An antibody Fv against a Rhodobacterales monooxygenase

The target was a protein from Rhodobacterales annotated as an antibiotic biosynthesis monooxygenase, possibly a single domain of it.

Target sequence: MSVIETVRYRLKDGATQKDALAAWEESQSFARAQNGFLGRKLAVTAEGDFLDHVEWASIEDAKSAAANFDPSKFPELLGLMKVLDESSMTMTHYEVLGEATA

The binder was an antibody Fv, made of heavy-chain and light-chain variable domains.

Starting sequences: VH: QVQLVQSGAEVKKPGASVKVSCKAFGYNFTVSYIHWVRQAPGQGLEWVGWIDPDDGETNYAQKFQGRVTMTRDTSISTAYMELSRLRSDDTAVYYCARQQSLLRFFDIWGQGTMVTVSS VL: DIQMTQSPSSVSASVGDRVTIACRASESVGVNLNWYQQRPGKAPQLLIYAASILRSGVPSRFSGSGSGTDFTLTINSLQPEDFATYYCQQSYSDPYTFGGGTKLEIK

This is the structural model for those sequences.
């Protein structure tokens, strides 16, 4: 079963939406290298609440990617760590039950 | 507000056991690890182990293997650490601390629980 | 287990001083190195993670540097609230081990 991963966060004081997008784009080589990566979107509300939406082929792939989230191995992840407000971050995994396309 | 609230101080005799609780507020308890760290009076921080509240998986420091048991009750968002066969050098403040699964640090700590082991 | 060695074990300083605290790992931890501040009678609080990234809300007078095995915490222009004990911690591999601590005292 494919999985939707959501990572919600707010930014550190002084970080901008432009900074967050740049950091997210920098991290894409990490995401694309992970087994089971299917797609990713970054979104934000008018209030500054960010949603990083990732689709994985399985829960095992999502958990493996989370375990690999290591800035020593993947320095492209440092940008994200510099912009996110740590205590605001929440990651949730959803089993996909249905899908519709245009 | 995100916080961890621990149970109150305990006084125990050598050979007894103690069970410390750590209740989580303001976040989804099952998506983050809970670590236990102790600090003897006037001493540094010593890692005891962690529990994953999602599936109950644990990892203990070798020093505590066979004496420590970490459990959780997800219905009340509470983690527990039980230490058995207590000795006087187990006297310490015991902390719980949160590690979010993507982050390699402890961002929220409980207030600490003093455990005193004396004859 | 990766051993973490801090130096000095204590330092006396005055308000306004600059203080540097060292931390050494027994093997490379890359940038997986955190710094915590512990005020007397309180739980530790995260200051710095990934060697150099300040936690949200930490004053800019704190800075961290290093990679591999050698790391430093620097506090510029000490304030009264900075007199505390500081711990480094590697978070490269289980178990996440702490340094022995550095007690920063008022001179």
């Amino acid at each position: 079963m494919s999985v939707i991963e959501t990572v919600r966060y707010r930014l550190k004081d002084g970080a901008t939406q432009k900074d967050a997008l740049a950091a997210w784009e920098e991290s894409q080589s990490f995401a694309r290298a992970q087994n089971g990566f299917l797609g990713r979107k970054l979104a934000v509300t008018a209030e500054g609440d960010f949603l990083d939406h990732v689709e994985w082929a399985s829960i095992e792939d999502a958990k493996s990617a989370a375990a690999n989230f290591d800035p020593s191995k993947f320095p492209e992840l440092l940008g994200l760590m510099k912009v996110l407000d740590e205590s605001s971050m929440t990651m949730t995994h959803y089993e996909v039950l249905g899908e519709a396309t245009a | 507000q995100v916080q961890l609230v621990q149970s109150g101080a305990e006084v125990k005799k050598p050979g007894a056991s103690v069970k410390v609780s750590c209740k989580a507020f303001g976040y989804n308890f099952t998506v983050s690890y809970i670590h236990w760290v102790r600090q003897a009076p006037g001493q540094g921080l010593e890692w005891v182990g962690w529990i994953d509240p999602d599936d109950g998986e644990t990892n203990y420091a070798q020093k505590f293997q066979g004496r420590v048991t970490m459990t959780r009750d997800t219905s009340i968002s509470t983690a527990y650490m039980e230490l058995s066969r207590l000795r006087s050098d187990d006297t310490a403040v015991y902390y719980c601390a949160r590690q979010q699964s993507l982050l390699r640090f402890f961002d929220i700590w409980g207030q600490g629980t003093m455990v005193t082991v004396s004859s | 287990d990766i051993q973490m060695t801090q130096s000095p074990s204590s330092v006396s300083a005055s308000v306004g001083d600059r203080v540097t605290i060292a931390c050494r790992a027994s093997e490379s931890v890359g940038v997986n190195l955190n710094w915590y501040q512990q005020r007397p009678g309180k739980a530790p609080q995260l200051l710095i993670y990934a060697a150099s990234i300040l936690r949200s809300g930490v004053p800019s007078r704190f800075s961290g540097s290093g990679s591999g095995t050698d790391f430093t915490l620097t506090i510029n222009s000490l304030q009264p609230e900075d007199f505390a004990t500081y711990y480094c911690q590697q978070s490269y591999s289980d178990p996440y081990t702490f340094g022995g601590g550095t007690k920063l005292e008022i001179k």

The site on the target spanned helices, loops and strands. It combined nonpolar side chains, including Val7, Phe69, Met81, Met89 and Met91, with polar and charged ones such as Lys12, Lys63, Asp70, Ser72 and Glu86. Residues named without a chain belong to the target, and numbering runs sequentially along each chain rather than by an antibody scheme.

Each mutant was made from the best design so far, called the baseline, and compared with it. All structures were computed rather than measured, so every effect on binding is a prediction.

Heavy-chain D107P pushed predicted binding sharply downward. The aspartate, in CDR-H3, had only grazed Glu86 and Ser87, yet with proline the antibody could not be placed reliably on the target. Proline restricts the backbone and removes its amide hydrogen, so a distorted loop seemed a likelier cause than lost contact.

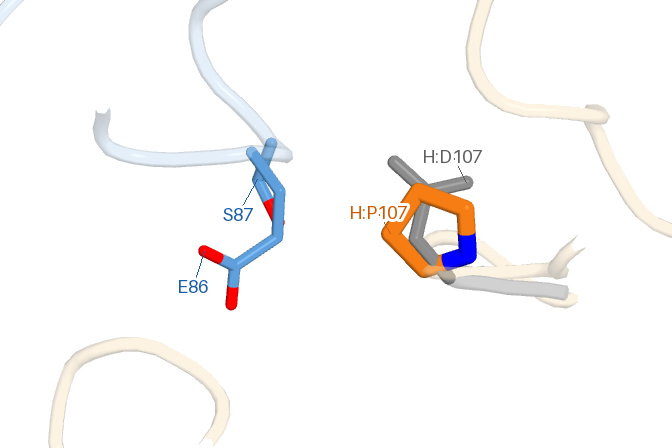
Heavy-chain D107P is shown near Glu86 and Ser87, with the old side chain gray, the new one orange and target residues blue. Each close-up shows one of several predicted models, with close polar atoms joined by dashes; a bond that most other predictions lack is treated as absent in the text.

Computationally, the mutant carrying light-chain N32D bound more favorably than the baseline, and the edit was kept. The CDR-L1 asparagine had hydrogen-bonded to Asp70 and Ser72. Aspartate bonded to Ser72 through both side chain and backbone, although it brought a like charge near Asp70. Elsewhere, light-chain Ser56 and the backbone of light-chain Leu54 gained hydrogen bonds to Lys12, and light-chain Tyr92 settled against Ser72. These gains may have outweighed the repulsion.

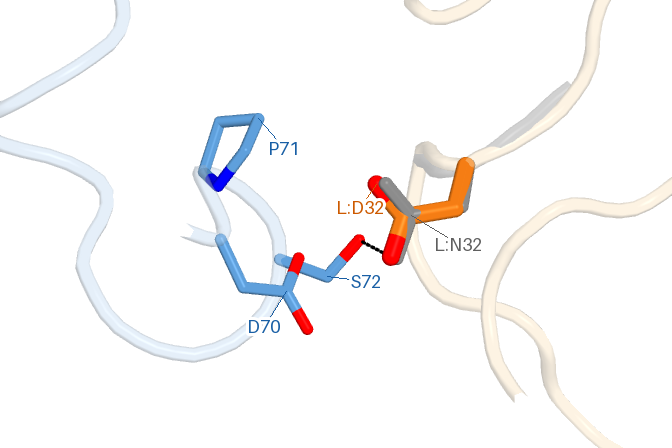
Light-chain N32D is shown with target Asp70, Pro71 and Ser72.

For the mutant combining heavy-chain L102I and F105P, modeled binding deteriorated severely. In CDR-H3, the leucine had nestled among Val7, Ala66, Phe69, Met89 and Met91, while the phenylalanine lay against Glu86. No dependable binding arrangement emerged afterward. Branching nearer the backbone in isoleucine, or the rigidity of proline, could have upset the loop, but the effects could not be separated.

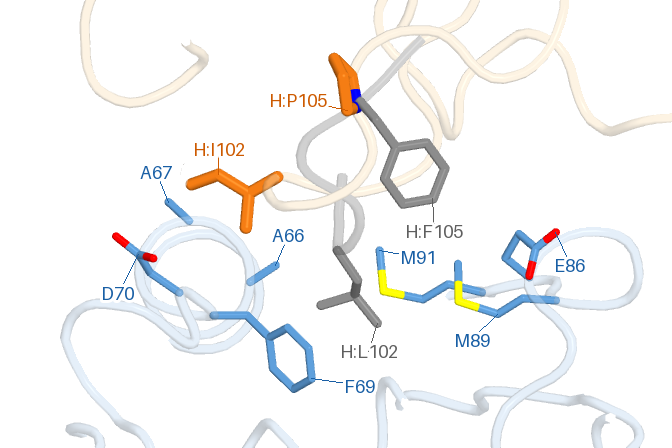
Heavy-chain L102I and F105P are overlaid on the earlier design's pose, near target Ala66, Phe69, Glu86, Met89 and Met91.

Judged against the baseline, the heavy-chain D52E mutant had a firmer predicted hold, and it became the new baseline. The CDR-H2 aspartate had made no persistent contact, whereas glutamate just reached Lys63. Heavy-chain Leu102 meanwhile lost its contact with Met89. The extra methylene plausibly brought the negative charge closer to the lysine, though so light a touch was only a partial explanation.

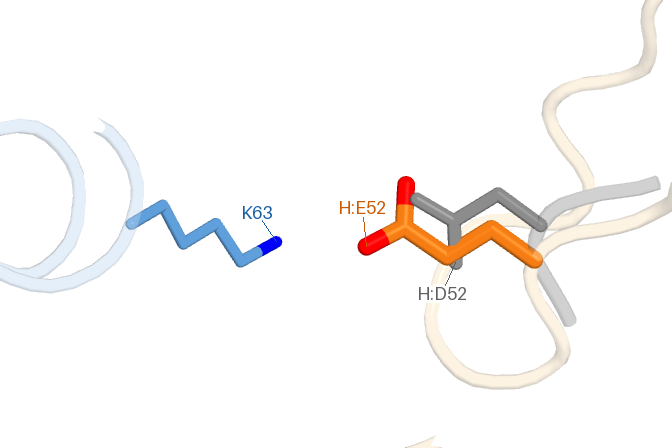
Heavy-chain D52E is shown with target Lys63.

Light-chain S56D was predicted to reduce affinity relative to the baseline. The CDR-L2 serine had hydrogen-bonded to Asp85 and Glu86. Aspartate rested against Lys12 but lost those bonds and sat close to the negative charges of Asp13 and Asp85. A hydroxyl donor apparently suited this acidic patch better than a carboxylate. New contacts elsewhere, including a salt bridge from light-chain Arg55 to Glu86, did not compensate.

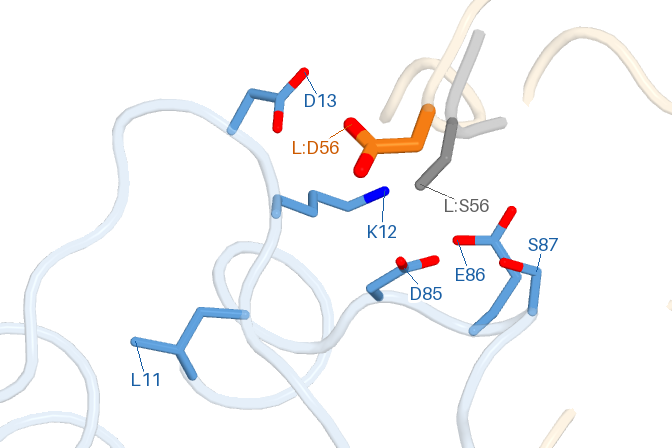
Light-chain S56D is shown among target Lys12, Asp13, Asp85 and Glu86.

As for light-chain R55Y, the modeled antibody bound more loosely. The CDR-L2 arginine had only brushed Lys12 and Glu86. Tyrosine leaned on Glu86, and heavy-chain Gln100 and light-chain Tyr49 gained hydrogen bonds to the target backbone, but heavy-chain Leu103 parted from Met81. That loss, or the removal of a positive charge near Glu86, may have been responsible.

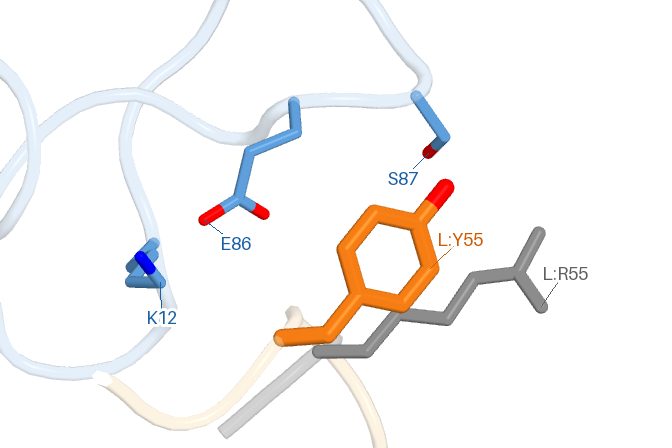
Light-chain R55Y is shown with target Lys12, Glu86 and Ser87.

Heavy-chain N28E left predicted binding essentially where it was and was not retained. Both side chains at this CDR-H1 position merely skimmed Met91, which offered the new charge no partner.

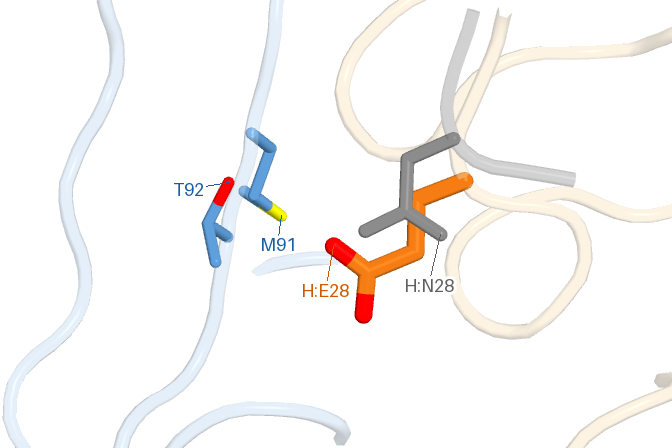
Heavy-chain N28E is shown near target Met91 and Thr92.

In the calculations, the mutant carrying heavy-chain Q100M and light-chain I53F bound far less favorably than the baseline. The CDR-H3 glutamine had lain against Met89, and the CDR-L2 isoleucine against Met81 and Lys82. The mutant's position on the target was too uncertain for contacts to be assigned. Loss of the polar amide or crowding by the ring was conceivable, but neither edit was tested alone.

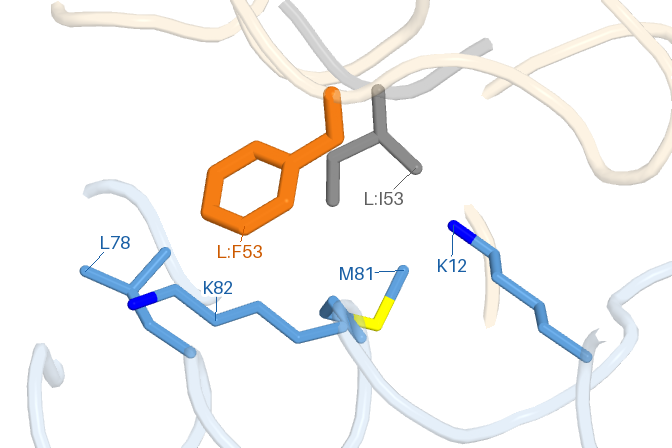
Light-chain I53F is shown with target Lys12, Leu78, Met81 and Lys82.

For heavy-chain R104Y, binding was expected to deteriorate greatly. The CDR-H3 arginine had hydrogen-bonded to the backbone of Ala67 and Phe69 and lain alongside Asp70. Tyrosine kept these interactions and added packing against Phe69, while light-chain Leu54 lost its bond to Lys12 and light-chain Tyr92 its contact with Lys73. The positive charge beside Asp70 probably mattered more than the added aromatic surface.

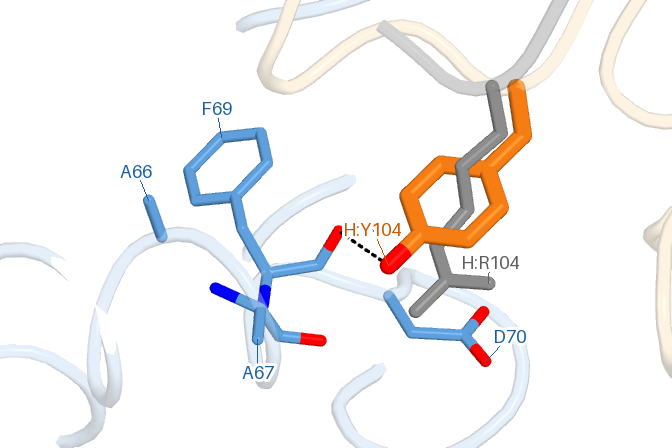
Heavy-chain R104Y is shown with target Ala66, Ala67, Phe69 and Asp70.

Set against the baseline, the heavy-chain S101G mutant had a much looser computed hold. The CDR-H3 serine had rested on Met91, whereas glycine scarcely reached Met91 or Ala66. Heavy-chain Leu102 regained Met89 and hydrogen bonds formed to the target backbone, but heavy-chain Leu103 left Met81 and light-chain contacts with Lys12 and Lys73 lapsed. Glycine may have made the loop too flexible, besides removing a side chain.

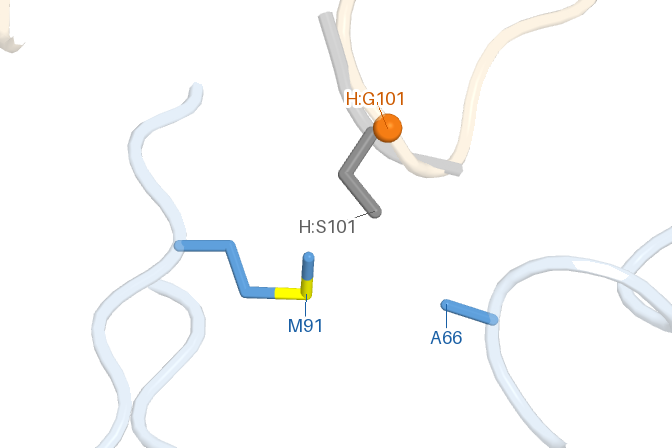
Heavy-chain S101G is shown with target Ala66 and Met91.

Heavy-chain L103F together with light-chain Y96R was predicted to enhance affinity, and both edits entered the baseline. The CDR-H3 leucine had touched Met81 and Met89. Phenylalanine kept these partners and extended to Leu84 and Glu86, consistent with the way flexible methionines accommodate aromatic rings. The CDR-L3 position made no lasting target contact as either tyrosine or arginine. Broader packing was the visible change, but an indirect effect of arginine remained possible, so the gain belonged to the pair.

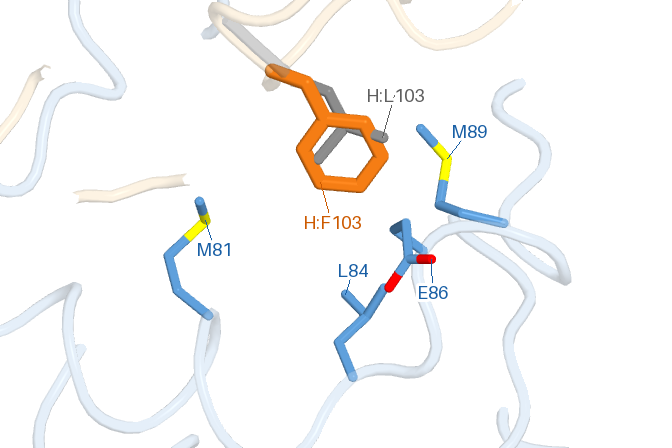
Heavy-chain L103F is shown with target Met81, Leu84, Glu86 and Met89.

With heavy-chain S101Y, the modeled antibody bound much like the baseline, and serine stayed. Tyrosine retained the contact with Met91 and added Lys63, Ala66 and His93, to no evident benefit. Taken with the glycine mutant, this suggested that having a side chain here mattered more than its size.

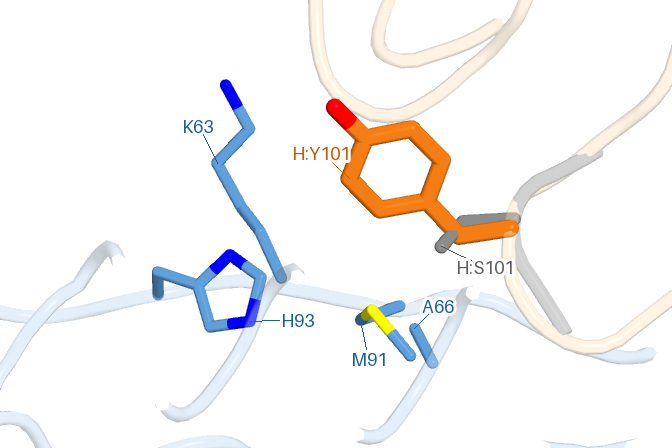
Heavy-chain S101Y is shown with target Lys63, Ala66, Met91 and His93.

Heavy-chain P53A moved predicted binding in neither direction and was set aside. Neither residue at this CDR-H2 position steadily engaged the target, and the loss of contact between heavy-chain Val31 and Met91 carried no apparent cost.

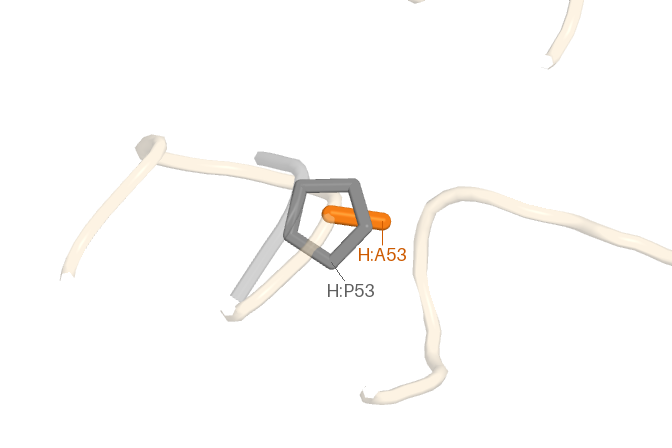
Heavy-chain P53A is shown with no target residue close enough to draw.

By computation, the heavy-chain F106L mutant bound comparably to the baseline, which was left unchanged. This CDR-H3 position had no consistent target contact before or after, and a smaller hydrophobic residue seemed to serve equally well.

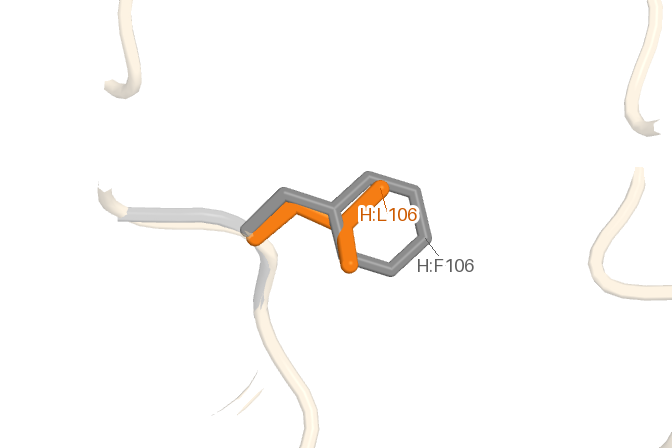
Heavy-chain F106L is shown without target residues, none being near enough.

For heavy-chain L102H, predicted binding deteriorated, and the edit was dropped. Histidine kept the leucine's contacts with Ala66, Phe69 and Met91 but lost Val7, and neighboring heavy-chain Phe103 came away from Met81 and Leu84. The flat, polar imidazole was probably a poorer match for this nonpolar pocket.

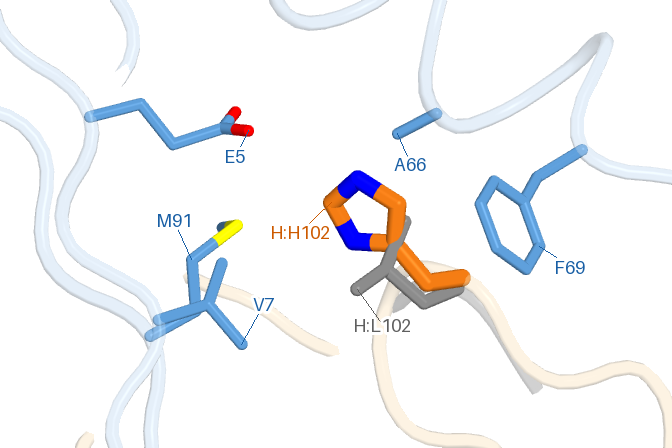
Heavy-chain L102H is shown with target Glu5, Val7, Ala66, Phe69 and Met91.

The best design overall carried heavy-chain D52E and L103F with light-chain N32D and Y96R. It was predicted to bind far better than the starting antibody, and its interface was modeled with confidence.

Final sequences: VH: QVQLVQSGAEVKKPGASVKVSCKAFGYNFTVSYIHWVRQAPGQGLEWVGWIEPDDGETNYAQKFQGRVTMTRDTSISTAYMELSRLRSDDTAVYYCARQQSLFRFFDIWGQGTMVTVSS VL: DIQMTQSPSSVSASVGDRVTIACRASESVGVDLNWYQQRPGKAPQLLIYAASILRSGVPSRFSGSGSGTDFTLTINSLQPEDFATYYCQQSYSDPRTFGGGTKLEIK

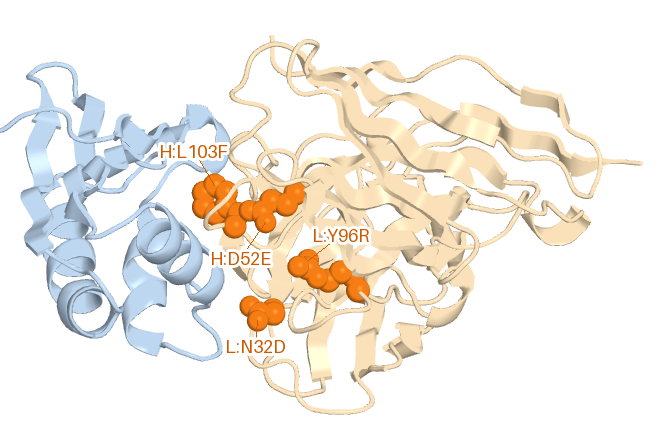
The final complex is shown with the target pale blue, the binder pale orange and side chains that differ from the start as orange spheres.

The predictions favored a hydrophobic center supplied by CDR-H3, with aliphatic heavy-chain Leu102 against Val7, Ala66, Phe69 and Met91, and aromatic heavy-chain Phe103, introduced alongside light-chain Arg96, against Met81, Leu84 and Met89. On either side, they favored a side chain, small or large, at heavy-chain position 101 and a positive charge at heavy-chain Arg104, which formed a salt bridge with Asp70 in the final model.

Around that center, they favored well-placed polar groups. Heavy-chain Glu52, Asp54 and Asp55 formed salt bridges with Lys63 in the final model, light-chain Asp32 hydrogen-bonded to Ser72, and the small, neutral light-chain Ser56 bonded to Lys12, Asp85 and Glu86. The predictions argued against glycine or proline at the CDR-H3 positions where they were tried, a polar ring in the leucine pocket, a carboxylate beside Asp13 and Asp85, and trading the arginines near Asp70 and Glu86 for tyrosine.